# Nanobody variants against the GAF domain of a bovine phosphodiesterase

A phenylalanine on a loop marked this site in the GAF domain of bovine cGMP-dependent 3',5'-cyclic phosphodiesterase. In the starting model, side chains from the CDR1 and CDR2 loops of a 116-residue nanobody gathered around its ring, while CDR3 lay against a nearby helix and strands.

Target sequence: DVSVLLQEIITEARNLSNAEICSVFLLDQNELVAKVFDGGVVEDESYEIRIPADQGIAGHVATTGQILNIPDAYAHPLFYRGVDDSTGFRTRNILCFPIKNENQEVIGVAELVNKINGPWFSKFDEDLATAFSIYCGISI

Starting nanobody: EVQLVESGGGLVQPGRSLTLSCAASGFLVRNYITGWYRQAPGKQRELVAAIEGDRTNYADSVKGRFTISRDNAKNSIYLQMNSLRPEDTALYYCAAFFLNGGLEYWGQGTQVTVSS

Computed backbone of the complex, before any changes:
Amino acid sequence: DVSVLLQEIITEARNLSNAEICSVFLLDQNELVAKVFDGGVVEDESYEIRIPADQGIAGHVATTGQILNIPDAYAHPLFYRGVDDSTGFRTRNILCFPIKNENQEVIGVAELVNKINGPWFSKFDEDLATAFSIYCGISI
Amino acid sequence: EVQLVESGGGLVQPGRSLTLSCAASGFLVRNYITGWYRQAPGKQRELVAAIEGDRTNYADSVKGRFTISRDNAKNSIYLQMNSLRPEDTALYYCAAFFLNGGLEYWGQGTQVTVSS
Repeated sequence: DVSVLLQEIITEARNLSNAEICSVFLLDQNELVAKVFDGGVVEDESYEIRIPADQGIAGHVATTGQILNIPDAYAHPLFYRGVDDSTGFRTRNILCFPIKNENQEVIGVAELVNKINGPWFSKFDEDLATAFSIYCGISI
Repeated sequence: EVQLVESGGGLVQPGRSLTLSCAASGFLVRNYITGWYRQAPGKQRELVAAIEGDRTNYADSVKGRFTISRDNAKNSIYLQMNSLRPEDTALYYCAAFFLNGGLEYWGQGTQVTVSS
């Protein structure tokens, strides 16, 4: 099942990279779509959040097709602080990477947020992200 | 479309308890930062409680009295309010936050009035 495989890949990426949060967005024309998965199956397309594909860190990665490793989120010009201010949670660092199909076209973007037990995402984490992006691209 | 619908507000005596509910549609609550906010007349809207994954954050004024929780099967978040005080009187809002791009979604609010 594709949705089960996506969930397994996303969960494994978060666990192996030791990130607090992992999100996956799929590119649909000029929008990034946050696909959400309950307990094992995605069956309802109304469970989507859409943002412009050129907006923010994820939009930058979707546009350039290049991985972006941000050791200090607050120092990055594309980082939006408002959510941290509104929730009281603090974003420290972000590893954002593209998901590409067989033709090297960007079909999605994944974000890992807040490295656990480390100062930020390492080169090893970047290599892991590249491997997981291949699995995510196959699953889509 | 994203929707957040609060319920459970009402008039309650000091010292009593009340549970607020927020039913979400258009996104799964377990995957996003969600929370409860309140606005008393003439005051700014303030954080009450927020939940992200397994982590929770509470305003100092409600710690130990209020508990935020999530039911993924019902796609809902809840605020259990114990030991209510007159200063808890406010319009309570459910909210969801999408980190990338700074998108925020808000419910219409449910009134909680604590008075003897």

All structures and outcomes here were computed, and no affinity was measured. Each trial mutated the running best, initially the starting nanobody. Numbering is sequential along each chain and follows no antibody scheme.

## Trial 1: p.Leu99Asn

The CDR3 mutation p.Leu99Asn lowered predicted affinity and was dropped. Leucine had rested against target Val83, on the helix. A polar amide may have suited that hydrophobic neighbour less well, but the variant could not be placed reliably, so its contacts were unknown.

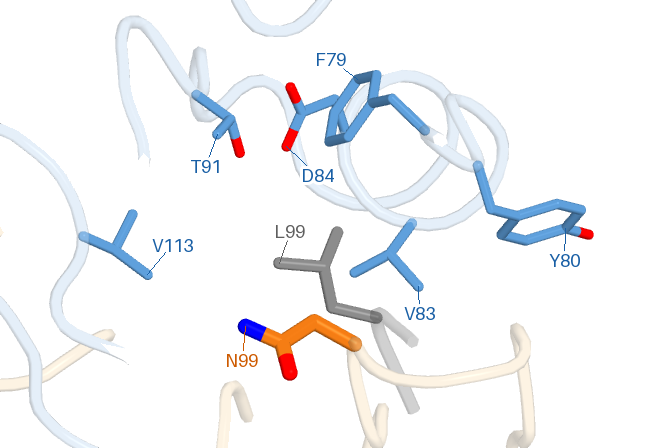
The p.Leu99Asn site, with the old side chain gray, the new one orange, and target residues including Phe79, Val83 and Thr91 blue. Here and below, any dashes link polar atoms that lie close in one sampled model; the description keeps to bonds found in a majority of the models.

## Trial 2: p.Asn31Tyr and p.Asn100Asp

With p.Asn31Tyr in CDR1 and p.Asn100Asp in CDR3, predicted affinity was far higher, and both entered the running best. Asn31 had touched target Val36, whereas tyrosine lay against target Phe37, Val42 and Ile49 and hydrogen-bonded to the Val41 backbone. Position 100 exchanged target Ile51 and Ala58 for Phe25, bringing a negative charge close to that of Glu111. Elsewhere, binder Arg30 gained a hydrogen bond to the target Gly39 backbone, and binder Gly101 lost one to target Gln55.

An aromatic ring covering a hydrophobic patch was a plausible source of the gain, although neither mutation was tested alone.

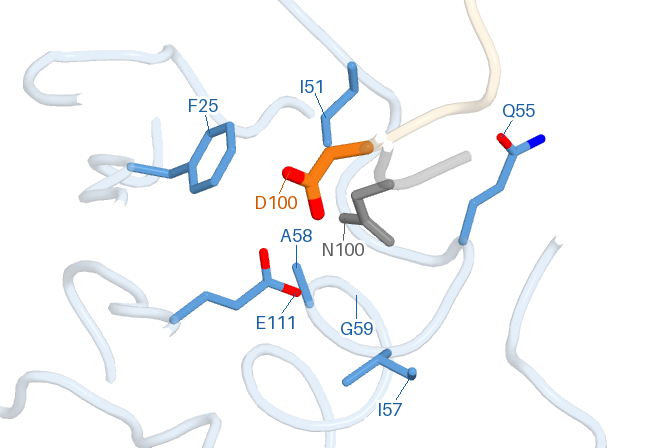
The p.Asn100Asp site with target Phe25, Ile51, Ala58 and Glu111.

## Trial 3: p.Phe97Leu

Predicted affinity was lower after p.Phe97Leu in CDR3, so phenylalanine stayed. Its ring had covered Val83, Ser86 and Thr87 on the target helix, while leucine only grazed Ser86. Binder Leu99 also lost target Val83. The smaller side chain probably could not span this face of the helix.

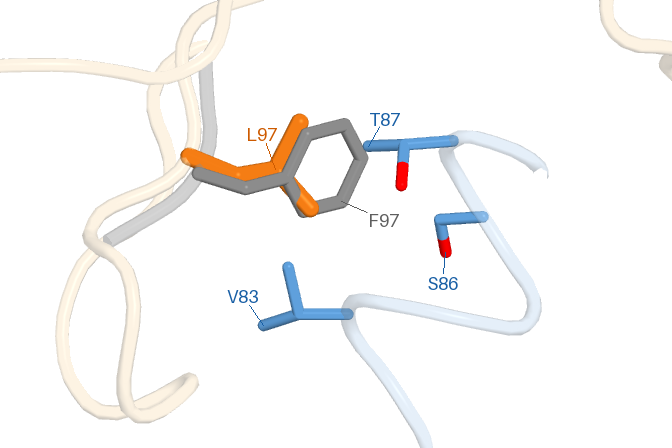
The p.Phe97Leu mutation beside target Val83, Ser86 and Thr87.

## Trial 4: p.Tyr31Phe and p.Gly101His

Pairing p.Tyr31Phe in CDR1 with p.Gly101His in CDR3 gave lower predicted affinity, and neither was kept. Phe31 retained target Phe37 and Val42 and added Gly40, but lost Ile49 and the hydrogen bond to Val41. His101 settled against target Ile51, which glycine had hardly reached. This suggested a role for the tyrosine hydroxyl, though the histidine could also have been responsible.

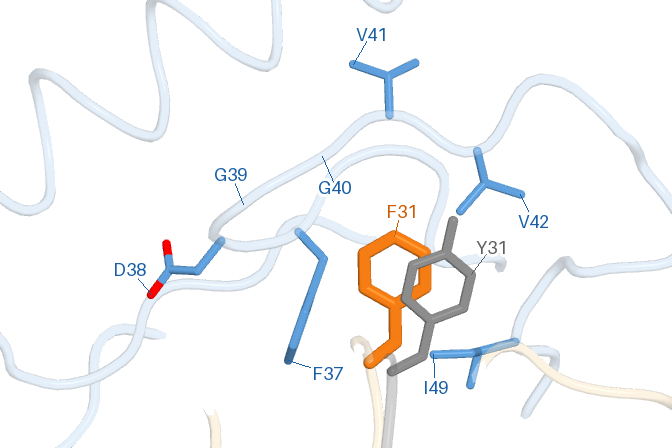
The p.Tyr31Phe site with target Phe37, Val41, Val42 and Ile49.

## Trial 5: p.Leu28His and p.Gly101Ala

The variant carrying p.Leu28His in CDR1 and p.Gly101Ala in CDR3 had lower predicted affinity and was set aside. His28 touched target Tyr47, as leucine had. Ala101 gained contact with target Ile51 and a backbone hydrogen bond to Gln55, while binder Arg30 lost its bond to target Gly39. These mixed changes did not clearly explain the result.

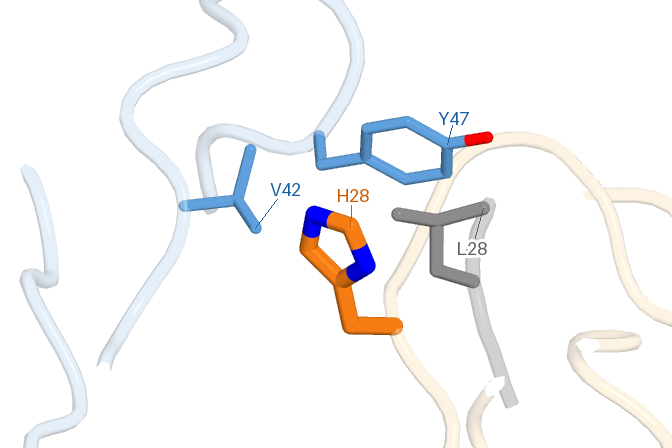
The p.Leu28His mutation near target Val42 and Tyr47.

## Trial 6: p.Leu99Arg

In CDR3, p.Leu99Arg gave higher predicted affinity and joined the running best. Leucine had contacted target Phe79 and Val83. Arginine instead lay against target Ile21 and hydrogen-bonded to Thr91. Nearby, binder Phe98 regained target Ile51, and binder Phe97 lost target Val83.

Arginine carries hydrogen-bond donors at the end of a long, flexible chain. That reach may explain why it helped where the short, polar asparagine had not.

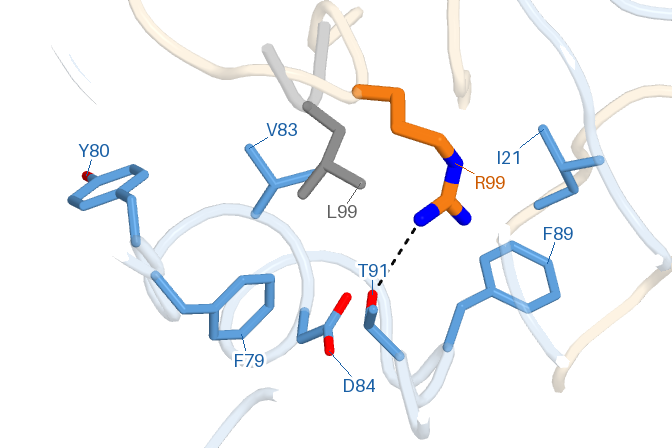
The p.Leu99Arg site with target Ile21, Phe79, Val83 and Thr91.

## Trial 7: p.Ala50Trp

The CDR2 mutation p.Ala50Trp left predicted affinity far lower, and alanine was retained. Its methyl group had fitted against target Thr87 and Phe89. Tryptophan kept Thr87 and hydrogen-bonded to its backbone, but lost Phe89. Binder Ile33 also lost target Phe89, and binder Leu47 lost target Thr87. The bulky indole probably disturbed close packing around the loop, at a cost the new bond could not repay.

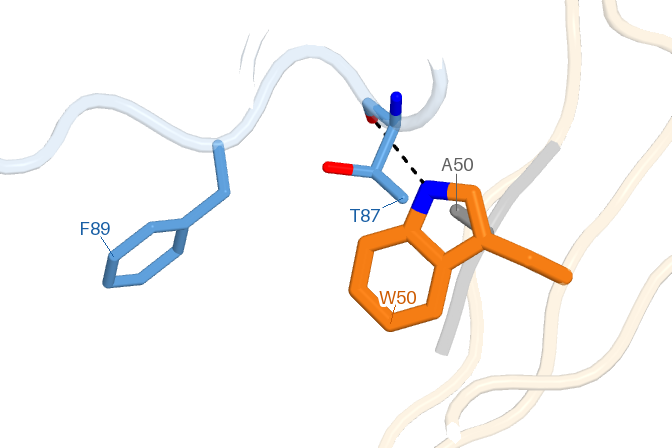
The p.Ala50Trp mutation beside target Thr87 and Phe89.

## Trial 8: p.Phe98Leu

Far lower predicted affinity followed p.Phe98Leu in CDR3, which was discarded. Phenylalanine had contacted Phe25, Phe37, Ile49 and Ile51 across the target strands, and leucine kept only Phe25. The nanobody shifted, and its Tyr31 lost target Phe37, Val42 and the bond to Val41. The broad ring seemed to anchor the binder in a way that a smaller hydrophobic group could not.

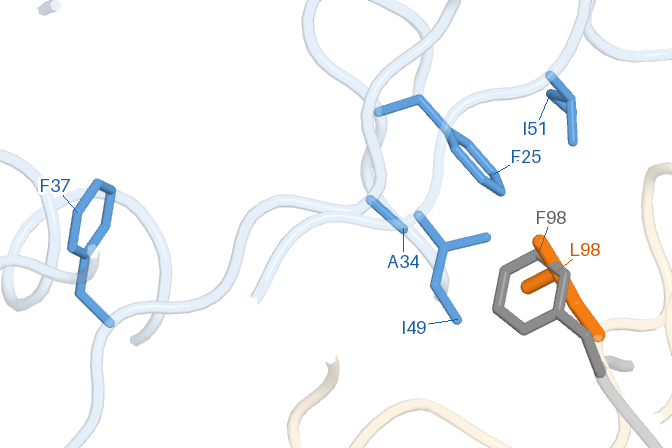
The p.Phe98Leu site among target Phe25, Phe37, Ile49 and Ile51.

## Trial 9: p.Leu28Phe

With p.Leu28Phe in CDR1, predicted affinity was lower, leaving the running best unchanged. Both side chains leaned on target Tyr47, so the ring found no new partner. Binder Arg99 lost target Ile21, but the local contacts offered no clear cause.

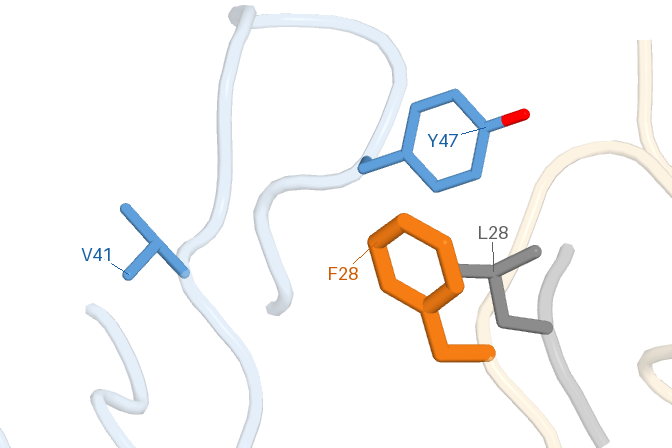
The p.Leu28Phe mutation near target Val41 and Tyr47.

## Trial 10: p.Leu28Ser and p.Phe97Gly

Together, p.Leu28Ser in CDR1 and p.Phe97Gly in CDR3 made predicted affinity far lower, and both were dropped. Ser28 gave up target Tyr47 and merely brushed Val36. Gly97 made no lasting contact where the ring had covered target Ser86 and Thr87. Lost packing at either position, or both, apparently outweighed a new salt bridge between binder Asp54 and target Arg14.

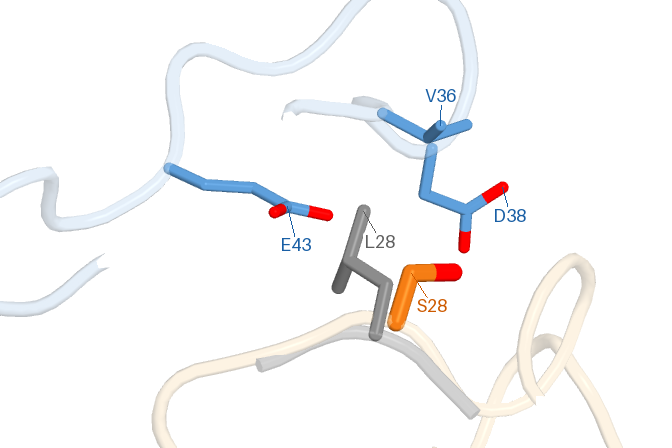
The p.Leu28Ser site with target Val36, Asp38 and Glu43, with the old binder laid onto the new pose.

## Trial 11: p.Arg30Tyr and p.Arg55Asn

Predicted affinity was much lower with p.Arg30Tyr in CDR1 and p.Arg55Asn in CDR2, so both arginines stayed. Arg30 had only skimmed target Gly39 to Val41, and tyrosine found no stable partner. Arg55 had formed a salt bridge with target Glu20 and lain against Ile21 and Phe89, while the short, neutral asparagine scarcely reached Phe89. Position 55 therefore seemed the likelier cause, although the pairing left this unproven.

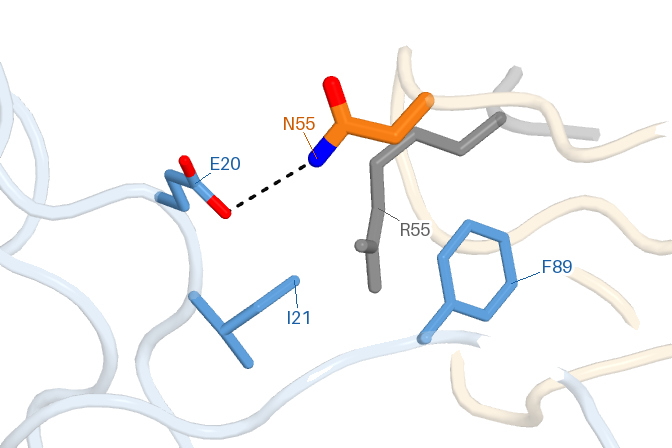
The p.Arg55Asn site with target Glu20, Ile21 and Phe89.

## Trial 12: p.Tyr31Leu and p.Tyr32Arg

The adjacent CDR1 mutations p.Tyr31Leu and p.Tyr32Arg gave far lower predicted affinity and were not carried forward. Leu31 kept target Phe37 but lost Val42, Ile49 and the bond to Val41. Arg32 retained the contact Tyr32 had made with target Ile49 and added Phe37, which binder Phe98 lost. Removing rings and introducing a charge may both have suited this hydrophobic patch poorly.

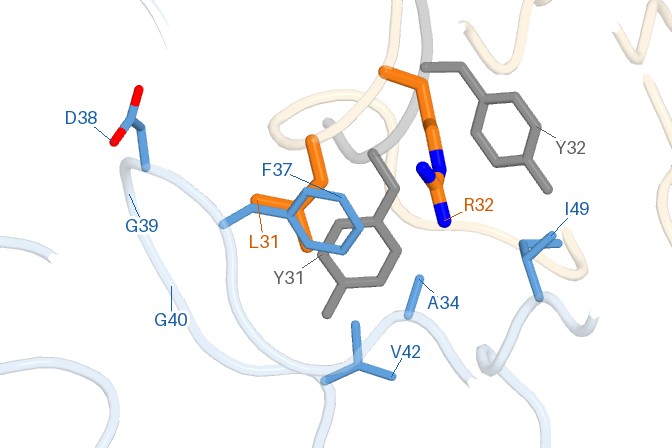
The p.Tyr31Leu and p.Tyr32Arg mutations beside target Phe37, Val42 and Ile49.

## Trial 13: p.Tyr32Arg and p.Thr56Val

Combining p.Tyr32Arg in CDR1 with p.Thr56Val in CDR2 lowered predicted affinity sharply, and the running best stood. Position 56 grazed target Phe89 before and after. Arg32 again touched target Phe37 and Ile49, while binder Tyr31 lost target Ile49 and its bond to Val41, and binder Phe98 lost target Phe25. Both Arg32 variants thus showed disturbed aromatic contacts, which implicated the arginine without isolating it.

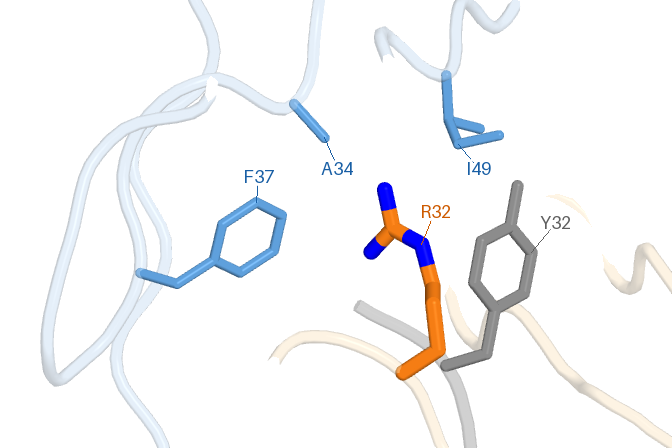
The p.Tyr32Arg site with target Ala34, Phe37 and Ile49.

## Trial 14: p.Ala50Leu and p.Arg99His

After p.Ala50Leu in CDR2 and p.Arg99His in CDR3, predicted affinity was far lower, and neither was retained. Ala50 had touched target Thr87 and Phe89, and Arg99 had reached target Ile21 and Thr91. The new complex was too uncertain to interpret, so crowding by leucine and the shorter reach of histidine remained conjectures.

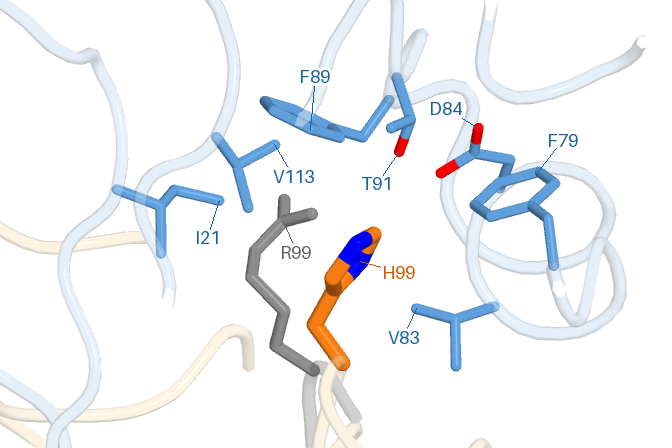
The p.Arg99His site with target Ile21, Asp84, Phe89 and Thr91.

## Trial 15: p.Ala50Met and p.Phe97Gln

The pair p.Ala50Met in CDR2 and p.Phe97Gln in CDR3 had much lower predicted affinity and was rejected. Methionine preserved the contacts of alanine with target Thr87 and Phe89. Gln97 replaced packing against target Ser86 and Thr87 with a hydrogen bond to Ser86, and binder Arg99 lost target Ile21. A need for the ring would fit the other variants at position 97, though the bulk of methionine may have contributed.

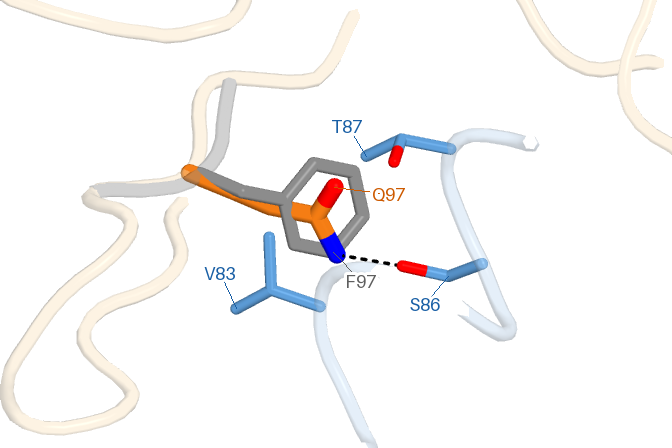
The p.Phe97Gln mutation beside target Val83, Ser86 and Thr87.

## The overall best

The top-ranked variant came from trial 6 and carried p.Asn31Tyr, p.Leu99Arg and p.Asn100Asp. Its predicted affinity was far higher than that of the start, and its interface was modelled with confidence.

Final sequence: EVQLVESGGGLVQPGRSLTLSCAASGFLVRYYITGWYRQAPGKQRELVAAIEGDRTNYADSVKGRFTISRDNAKNSIYLQMNSLRPEDTALYYCAAFFRDGGLEYWGQGTQVTVSS

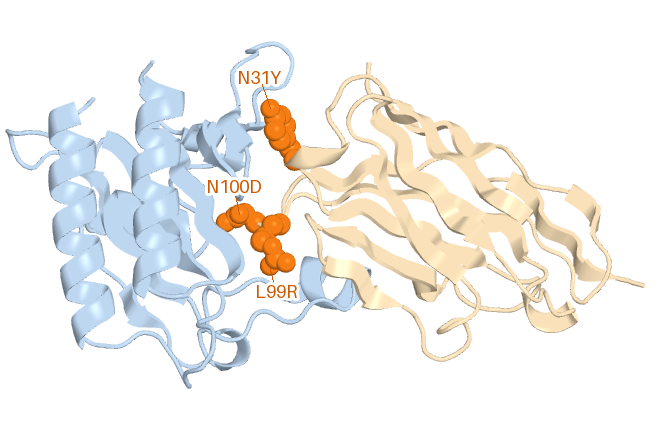
The whole final complex, with the target pale blue, the binder pale orange and the side chains that differ from the start as orange spheres.

## What this target wants from a binder

The predictions favored aromatic side chains over the hydrophobic strands. Binder Phe98 covered target Phe25, Phe37, Ile49 and Ile51, supported by binder Tyr32 and by Tyr31 with its hydrogen bond to the target backbone. Another ring, binder Phe97, suited the target helix at Ser86 and Thr87.

Around target Phe89, they favored a small residue at binder position 50 and long arginines at 55 and 99, reaching target Glu20 and Thr91 respectively. Leucine remained preferred at binder position 28. Binder Asp100 was accommodated near target Glu111, but its own value was unresolved.

The predictions argued against shrinking the binder's interface rings, adding bulk at position 50 or placing a short polar residue at 99, and probably against arginine at 32. A new hydrogen bond or salt bridge generally did not make up for disrupted packing.